Side-chain replacements in an antibody Fv modelled against a minor tail protein

The starting design was an antibody Fv that sat on its target, a minor tail protein (possibly a single domain of it), mainly through the three heavy-chain loops, with light-chain CDR2 at one edge. All structures were models, and calculation, not experiment, decided whether a change strengthened, weakened or maintained predicted binding.

Target sequence: MENTEETLFLVGDEVEVVWSDSMRIEWIGFRATVMPWPEGEEQYEDGLLQNWLKPAYNRPDGFGMSEFMWPTKNLIKVG

Starting design: VH: QVQLLESGAVLARPGTSVKISCKASGFRIFFYPVHWVKQRPGQGLEWIGGNDASDGKTMYDPKFQGRVTITADTSTSTVFMELSSLRSEDTAVYYCARRDGSAFDYWGQGTLVTVSS VL: DIQMTQSPSSLSASVGDRVTITCKASQDISNVLSWYQQKPEKAPKSLIYYANHLADGVPSRFSGSGSGTDYTLTISSLQPEDFATYYCLQLYGSPFTFGGGTKVEIK

A model of the two together, with the target as the first chain:
Amino acid sequence: MENTEETLFLVGDEVEVVWSDSMRIEWIGFRATVMPWPEGEEQYEDGLLQNWLKPAYNRPDGFGMSEFMWPTKNLIKVG
Amino acid sequence: QVQLLESGAVLARPGTSVKISCKASGFRIFFYPVHWVKQRPGQGLEWIGGNDASDGKTMYDPKFQGRVTITADTSTSTVFMELSSLRSEDTAVYYCARRDGSAFDYWGQGTLVTVSS
Amino acid sequence: DIQMTQSPSSLSASVGDRVTITCKASQDISNVLSWYQQKPEKAPKSLIYYANHLADGVPSRFSGSGSGTDYTLTISSLQPEDFATYYCLQLYGSPFTFGGGTKVEIK
């Protein structure tokens, strides 16, 4: 399921990953909290606005609770 | 246009250390973990470890824990692997690779490390 | 640790043959598995990700299937350029582990 609205998320929003434009299919359904974007980094990747996210539980790729990037269009707000 | 370019071949003596670099272009290592893979001559592939450059978090295969250090410098877009206390079985090609999802989708060209007896 | 058992270790086949290579994981890896082709003196090349998704630029004669513990790479019509060693990789649980490899030789 893709986010069909141009939604801006606020820091502290709870979100769910609903799609991957890349190879990260195993992340679909993953829950996270929106964090402030890292200072000094461009917030666009491949033309897509990105969000910085704190995992709700351990990441599927073995990096535990490390924060990660996901495009706005592939997230939905939950709760 | 994603590319990983590794440093050149190394000839080393047992008991010394080597540090290999992997320079990334076409993506930001802050956002994509980079891993290291070993291949001894005529042998298969063996995972060594990986690094999340956003916070410096690393993971290592226990077989290499204590002898391998993986670091990153986001300002130069470069990941490093340092292997200490070199032995003859460390003679191998060392690849860096970007992880995206369930795969290593881009690989460096490999760095041959030769440990002379 | 998750053990990946790849078979066969080698095979010989003719151009045009259907080739299948299997990997068996010691536990469920939930399709977090990829397949690679490696030619001598070259880095591995990604063929398949998430068990059954074809990587960009990879010919459609390559396909992946399976789930749980049992995974298969298929080459539907072997071509001369497919001489290589093939590996599976699980990225489900650390330490990440490759299969032992399958060397494909043409008769």

Antibody residues carry the prefix H: (heavy) or L: (light) and are numbered sequentially along each chain; residues without a prefix belong to the target.

In CDR-H1, H:Arg28 formed salt bridges with Glu41 and Glu45 and hydrogen bonds to the backbone of Glu42 and Tyr44. H:Phe30 and H:Phe31 together covered Trp37, Pro38, Glu41, Trp52 and Met69. The target's Phe63 was surrounded by H:Pro33, H:His35, H:Asp52, H:Lys57 and H:Met59. CDR-H3 reached Ser22, Met23, Arg24, Glu26 and Asp61, while L:Tyr49, L:Tyr50 and L:His53 lay along Met23, Ile25 and Glu26. Each variant was built on, and compared with, the current lead, initially this design.

The variant H:G50R/H:D105A/L:Y92R was strongly disfavored by the calculation. H:Gly50 had only grazed Phe63 and L:Tyr92 had only grazed Pro60, whereas H:Asp105 had rested against Met23. No reliable complex was obtained, so the new contacts were unknown. An arginine in place of glycine may have crowded the site around Phe63, but the three replacements could not be separated.

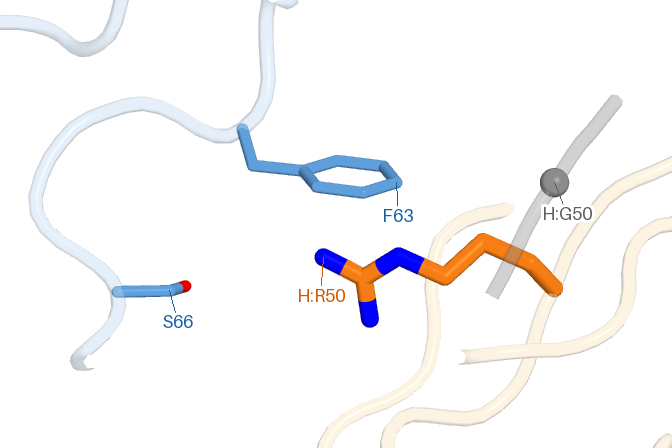
H:G50R near Phe63 and Ser66, with the old side chain gray, the new one orange and target residues blue, as in all close-ups. Throughout, dashed lines are the polar contacts of just the one model drawn; the text follows the consensus of the predictions, so the two can differ.

H:R28N/H:D52L/H:G101L was also heavily disfavored, and its placement on the target was uncertain. Asparagine is neutral and too short to reproduce the reach of H:Arg28 to Glu41 and Glu45. Leucine could not keep the salt bridge from H:Asp52 to Arg59, and at H:101 it added bulk where glycine had skirted Met23, Arg24 and Glu26. Any of these could have contributed.

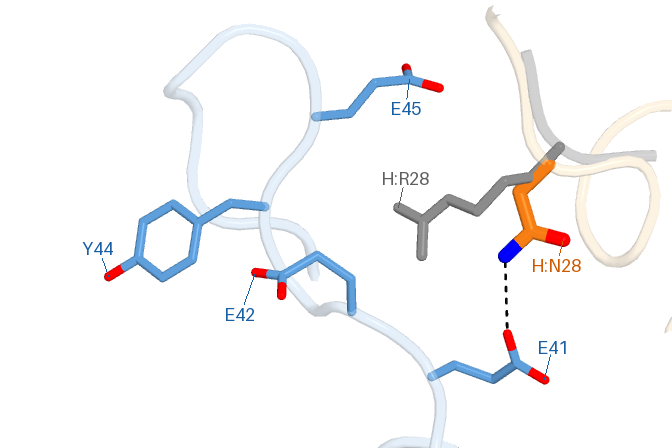
H:R28N with Glu41, Glu42, Tyr44 and Glu45.

For H:N51Y/H:G101Y, the calculation was again strongly unfavorable and gave no dependable binding mode. Both original residues had been marginal to the interface, H:Asn51 near Phe63 and H:Gly101 near Met23, Arg24 and Glu26. With little direct contact to lose, the likelier problem was that the large rings did not fit or altered the loops.

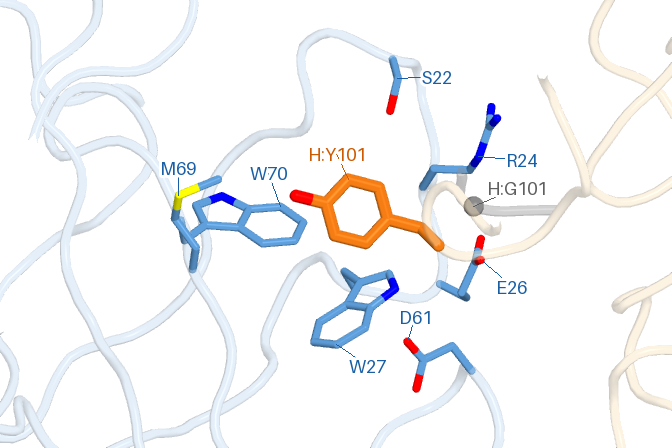
H:G101Y with Ser22, Arg24, Glu26, Trp27, Asp61, Met69 and Trp70.

H:Y32Q/H:R99Q was favored by the calculation and became the current lead. H:Tyr32 had brushed Glu45 and Met69, and its glutamine successor made no persistent contact. H:Arg99 had formed a salt bridge with Glu26 and a hydrogen bond to the Asp61 backbone, whereas H:Gln99 only approached Asp61 and Phe63. Elsewhere, H:Lys57 and H:Asp100 gained hydrogen bonds to the backbone of Phe63 and Met23, respectively, and H:Asp100 lost its salt bridge with Arg24. Smaller side chains may have let the loops settle differently, although the contacts did not clearly explain the gain.

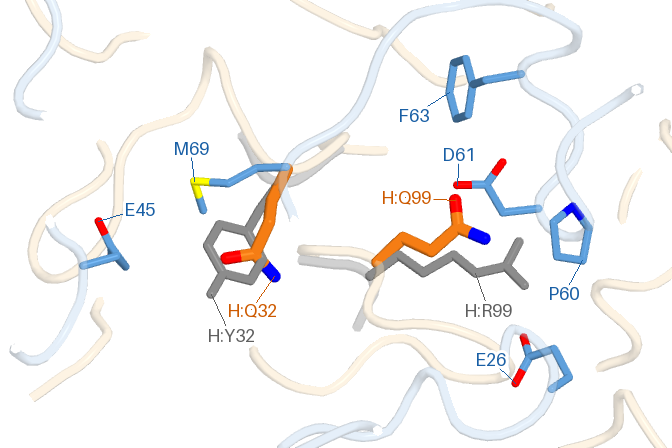
H:R99Q and H:Y32Q with Glu26, Glu45, Pro60, Asp61, Phe63 and Met69.

The calculation favored H:N51E/L:F96Y, and both replacements were carried forward. L:Phe96 had lain at the margin of Asp61 and Gly62, and tyrosine, which adds a hydroxyl to the same ring, formed a hydrogen bond to the Asp61 backbone. H:Glu51 remained as peripheral to Phe63 as the asparagine had been, and H:Lys57 lost its bond to the Phe63 backbone. The new hydrogen bond may have helped, but an indirect effect of H:Glu51 was also possible.

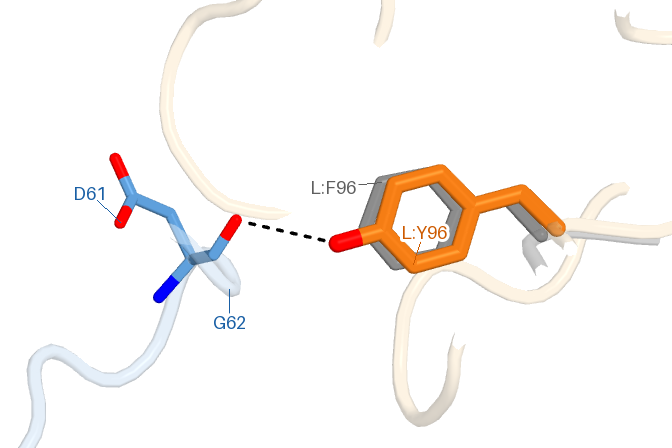
L:F96Y with Asp61 and Gly62.

H:R28S/H:F30Y/H:D100Y was strongly disfavored, with no trustworthy model of the complex. All three positions had been well engaged. Serine could not replace the salt bridges of H:Arg28, and tyrosine brought a hydroxyl to the site where H:Phe30 met Pro38, Glu41 and Trp52. At H:100, a bulky ring displaced a compact aspartate that had hydrogen-bonded to Ser22 and the Met23 backbone.

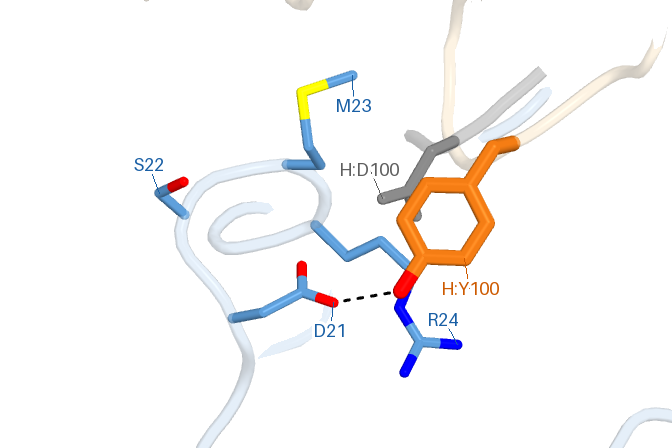
H:D100Y with Asp21, Ser22, Met23 and Arg24.

A large predicted loss followed H:R28H/H:D55K/L:Y49G, which likewise could not be placed with confidence. Histidine is shorter than arginine and mostly uncharged, making it a poor chemical substitute beside Glu41 and Glu45. The variant also reversed the charge of H:Asp55, the hydrogen-bond partner of Ser66, and removed the framework ring of L:Tyr49 from Met23 and Ile25.

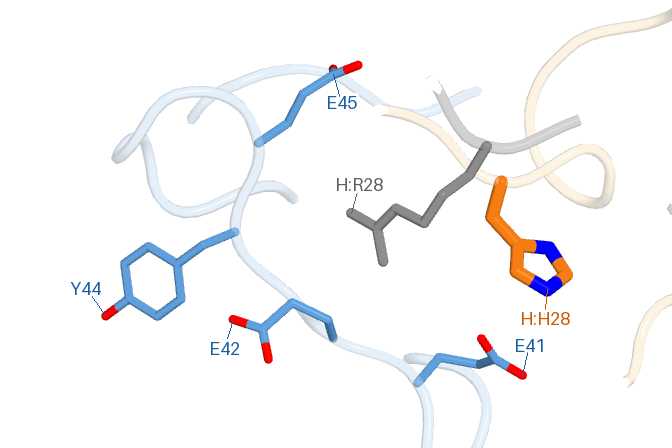
H:R28H with Glu41, Glu42, Tyr44 and Glu45.

H:E51N/H:D55N/H:D100Q was markedly disfavored by the calculation. Its contacts changed little: H:Asn51 stayed at the fringe of Phe63, and H:Asn55 kept the bond to Ser66. H:Gln100 still bonded to Ser22 and lay against Met23 and now Arg24, but lost the bond to the Met23 backbone. That difference seemed too small to explain the result. Each replacement removed a negative charge, which may have mattered locally.

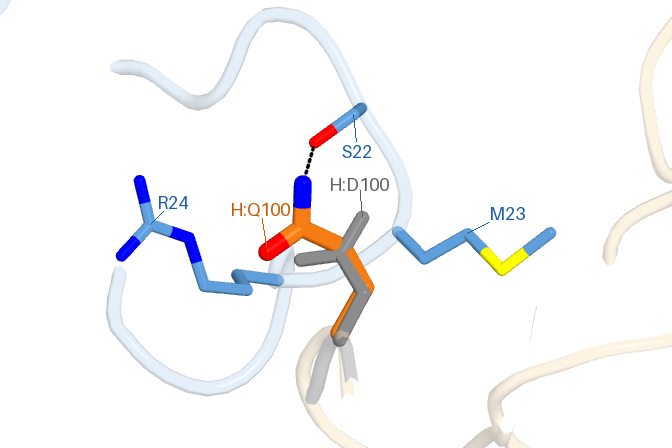
H:D100Q with Ser22, Met23 and Arg24.

The calculation strongly disfavored H:P33A/H:K57I and did not settle on a credible complex. Both original side chains had pressed against Phe63. Alanine offers less surface and backbone restraint than proline, and branched isoleucine is less adaptable than lysine, so the enclosure around this target ring may have been disturbed.

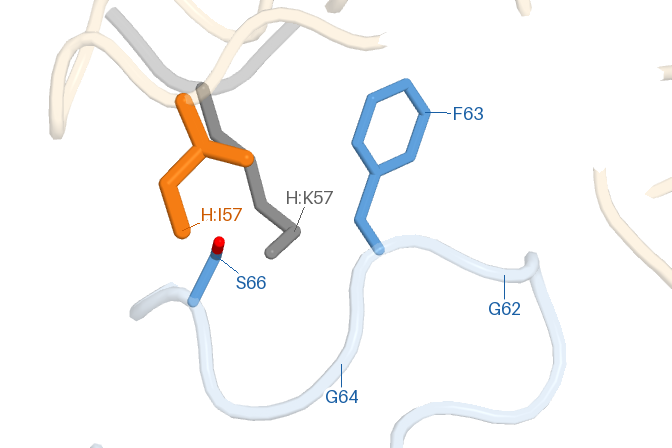
H:K57I with Gly62, Phe63, Gly64 and Ser66.

With H:D100M/L:H53D, the outcome was again strongly unfavorable and the binding mode unresolved. Methionine could hardly reproduce the hydrogen bonds from H:Asp100 to Ser22 and Met23. Aspartate at L:53 replaced a ring that had covered Ile25 and put a negative charge in the neighborhood of Glu26. Either change was a plausible liability.

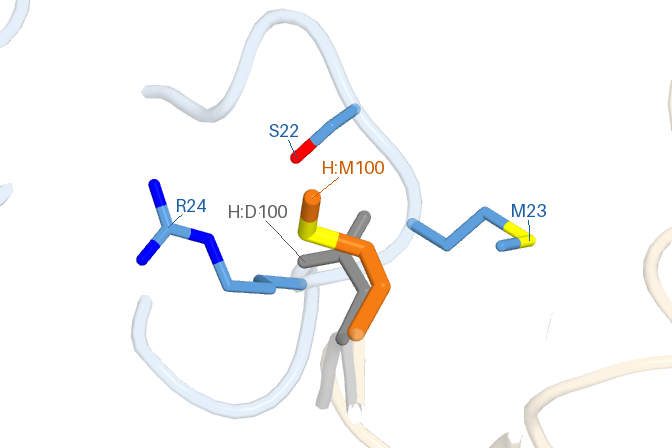
H:D100M with Ser22, Met23 and Arg24.

H:E51S/H:G101L/L:Y50L was disfavored by a wide margin. The antibody shifted on the target, with H:Leu101 reaching Trp27, L:Leu50 giving up the tyrosine's contacts with Ile25 and Glu26, and H:Ser51 remaining peripheral. New contacts joined L:His53 to Glu26, L:Tyr92 to Pro60 and L:Tyr96 to Phe63. However, H:Arg28 lost its bond to Tyr44, H:Phe30 left Trp52, and H:Asp52 separated from Arg59. Bulk at H:101 may have displaced the antibody, consistent with the earlier leucine and tyrosine variants, although it was never tested alone.

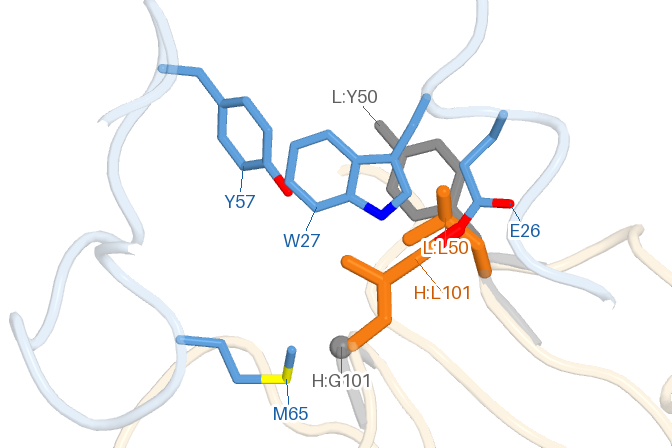
H:G101L and L:Y50L with Glu26, Trp27, Tyr57 and Met65, the previous antibody being superimposed on the new pose.

H:D52L/L:V32T/L:Y96F was favored by the calculation and replaced the current lead. H:Leu52 gave up the salt bridge with Arg59 but stayed against Phe63, for which a nonpolar side chain is a natural partner. Neither valine nor threonine at L:32 made steady contact. The return to L:Phe96 removed the hydrogen bond to Asp61, so neither that bond nor the Arg59 salt bridge was essential in the models. Leucine beside Phe63 was a plausible but unproven source of the gain; its earlier poor showing had come with different accompanying replacements.

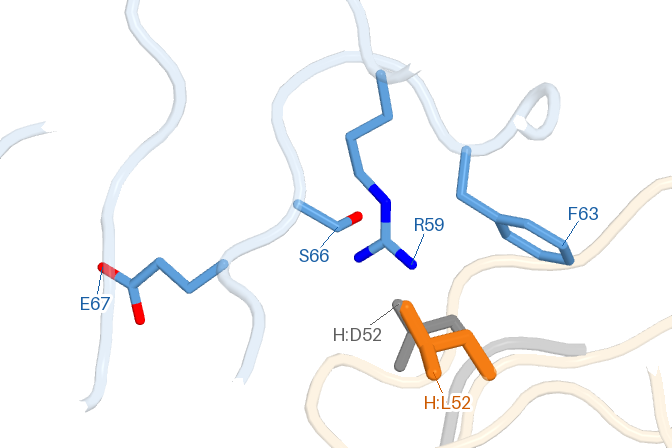
H:D52L with Arg59, Phe63, Ser66 and Glu67.

The variant H:F31Y/H:S102A was disfavored. H:Tyr31 retained the phenylalanine's contacts with Trp37, Trp52 and Met69 but lost those with Pro38 and Glu41. The hydrogen bond from H:102 to Glu26 came from the antibody backbone and survived the change to alanine. The contacts therefore pointed toward a poorer fit of the hydroxyl-bearing ring in a largely nonpolar site, without excluding an effect of the alanine.

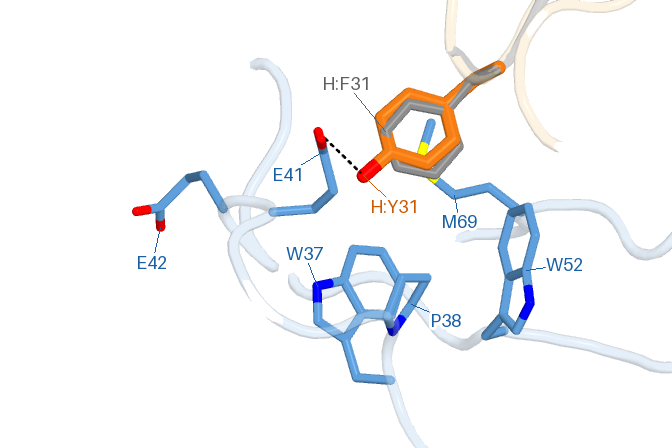
H:F31Y with Trp37, Pro38, Glu41, Glu42, Trp52 and Met69.

The calculation strongly disfavored H:F31L/L:F96P. H:Leu31 reached only Trp52 and Met69, leaving Trp37, Pro38 and Glu41, and H:Arg28 lost its bond to the Tyr44 backbone. L:Pro96 lost the phenylalanine's slight contact with Asp61 and may have altered CDR-L3. Together with the tyrosine result, this suggested that the site around H:31 suited the shape of phenylalanine, and that hydrophobicity alone was insufficient.

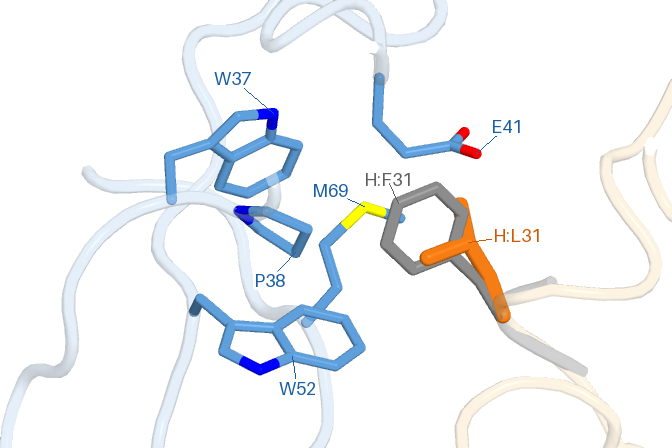
H:F31L with Trp37, Pro38, Glu41, Trp52 and Met69.

H:F30P/L:L91R was heavily disfavored. Where L:Leu91 had only skimmed Pro60, arginine formed a salt bridge with Glu26 and hydrogen bonds to the backbone of Pro60 and Asp61. H:Pro30, however, lost the phenylalanine's hold on Pro38, Glu41 and Trp52. H:Arg28 also lost its packing with Glu42 and its bond to Tyr44, and H:Phe31 left Trp37. The weakening of CDR-H1 apparently outweighed any benefit from the arginine, whose own effect remained unknown.

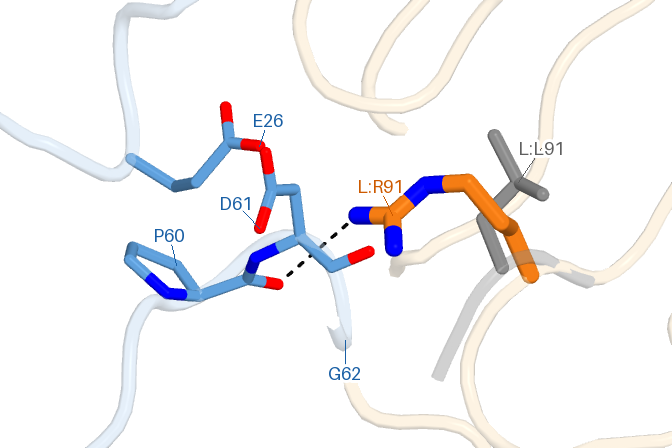
L:L91R with Glu26, Pro60, Asp61 and Gly62.

The best design overall carried H:Y32Q/H:N51E/H:D52L/H:R99Q/L:V32T, with L:96 back at its original phenylalanine. It was strongly favored over the starting design, and its interface was predicted with confidence. In this model, H:Gln99 hydrogen-bonded to the Asp61 backbone and H:Asp100 again formed a salt bridge with Arg24.

Final design: VH: QVQLLESGAVLARPGTSVKISCKASGFRIFFQPVHWVKQRPGQGLEWIGGELASDGKTMYDPKFQGRVTITADTSTSTVFMELSSLRSEDTAVYYCARQDGSAFDYWGQGTLVTVSS VL: DIQMTQSPSSLSASVGDRVTITCKASQDISNTLSWYQQKPEKAPKSLIYYANHLADGVPSRFSGSGSGTDYTLTISSLQPEDFATYYCLQLYGSPFTFGGGTKVEIK

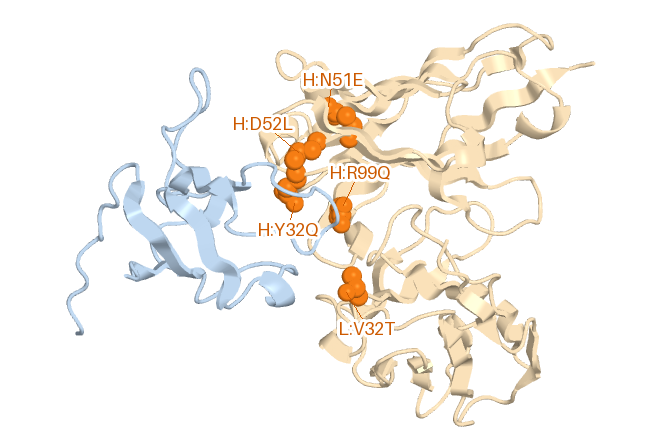
The final complex, with the target pale blue, the antibody pale orange and side chains differing from the start shown as orange spheres.

Because replacements were always combined, the preferences at individual positions remained inferences. The predictions favored a long, positive side chain at H:28 facing Glu41 and Glu45, and phenylalanines at H:30 and H:31 over the patch around Trp37, Pro38, Trp52 and Met69. They favored keeping Phe63 enclosed by H:Pro33, H:His35, H:Lys57 and H:Met59, with nonpolar leucine at H:52. Short acidic side chains were preferred at H:55, facing Ser66, and at H:100, facing Ser22, Met23 and Arg24, as were rings at L:49, L:50 and L:53 along Met23, Ile25 and Glu26. Glutamine at H:32 and H:99 and glutamate at H:51 accompanied gains that the contacts did not explain. The predictions argued against bulk at H:Gly50 or H:Gly101, against shortening H:Arg28 or replacing H:Asp100, and against gaining new contacts at the expense of those made by CDR-H1.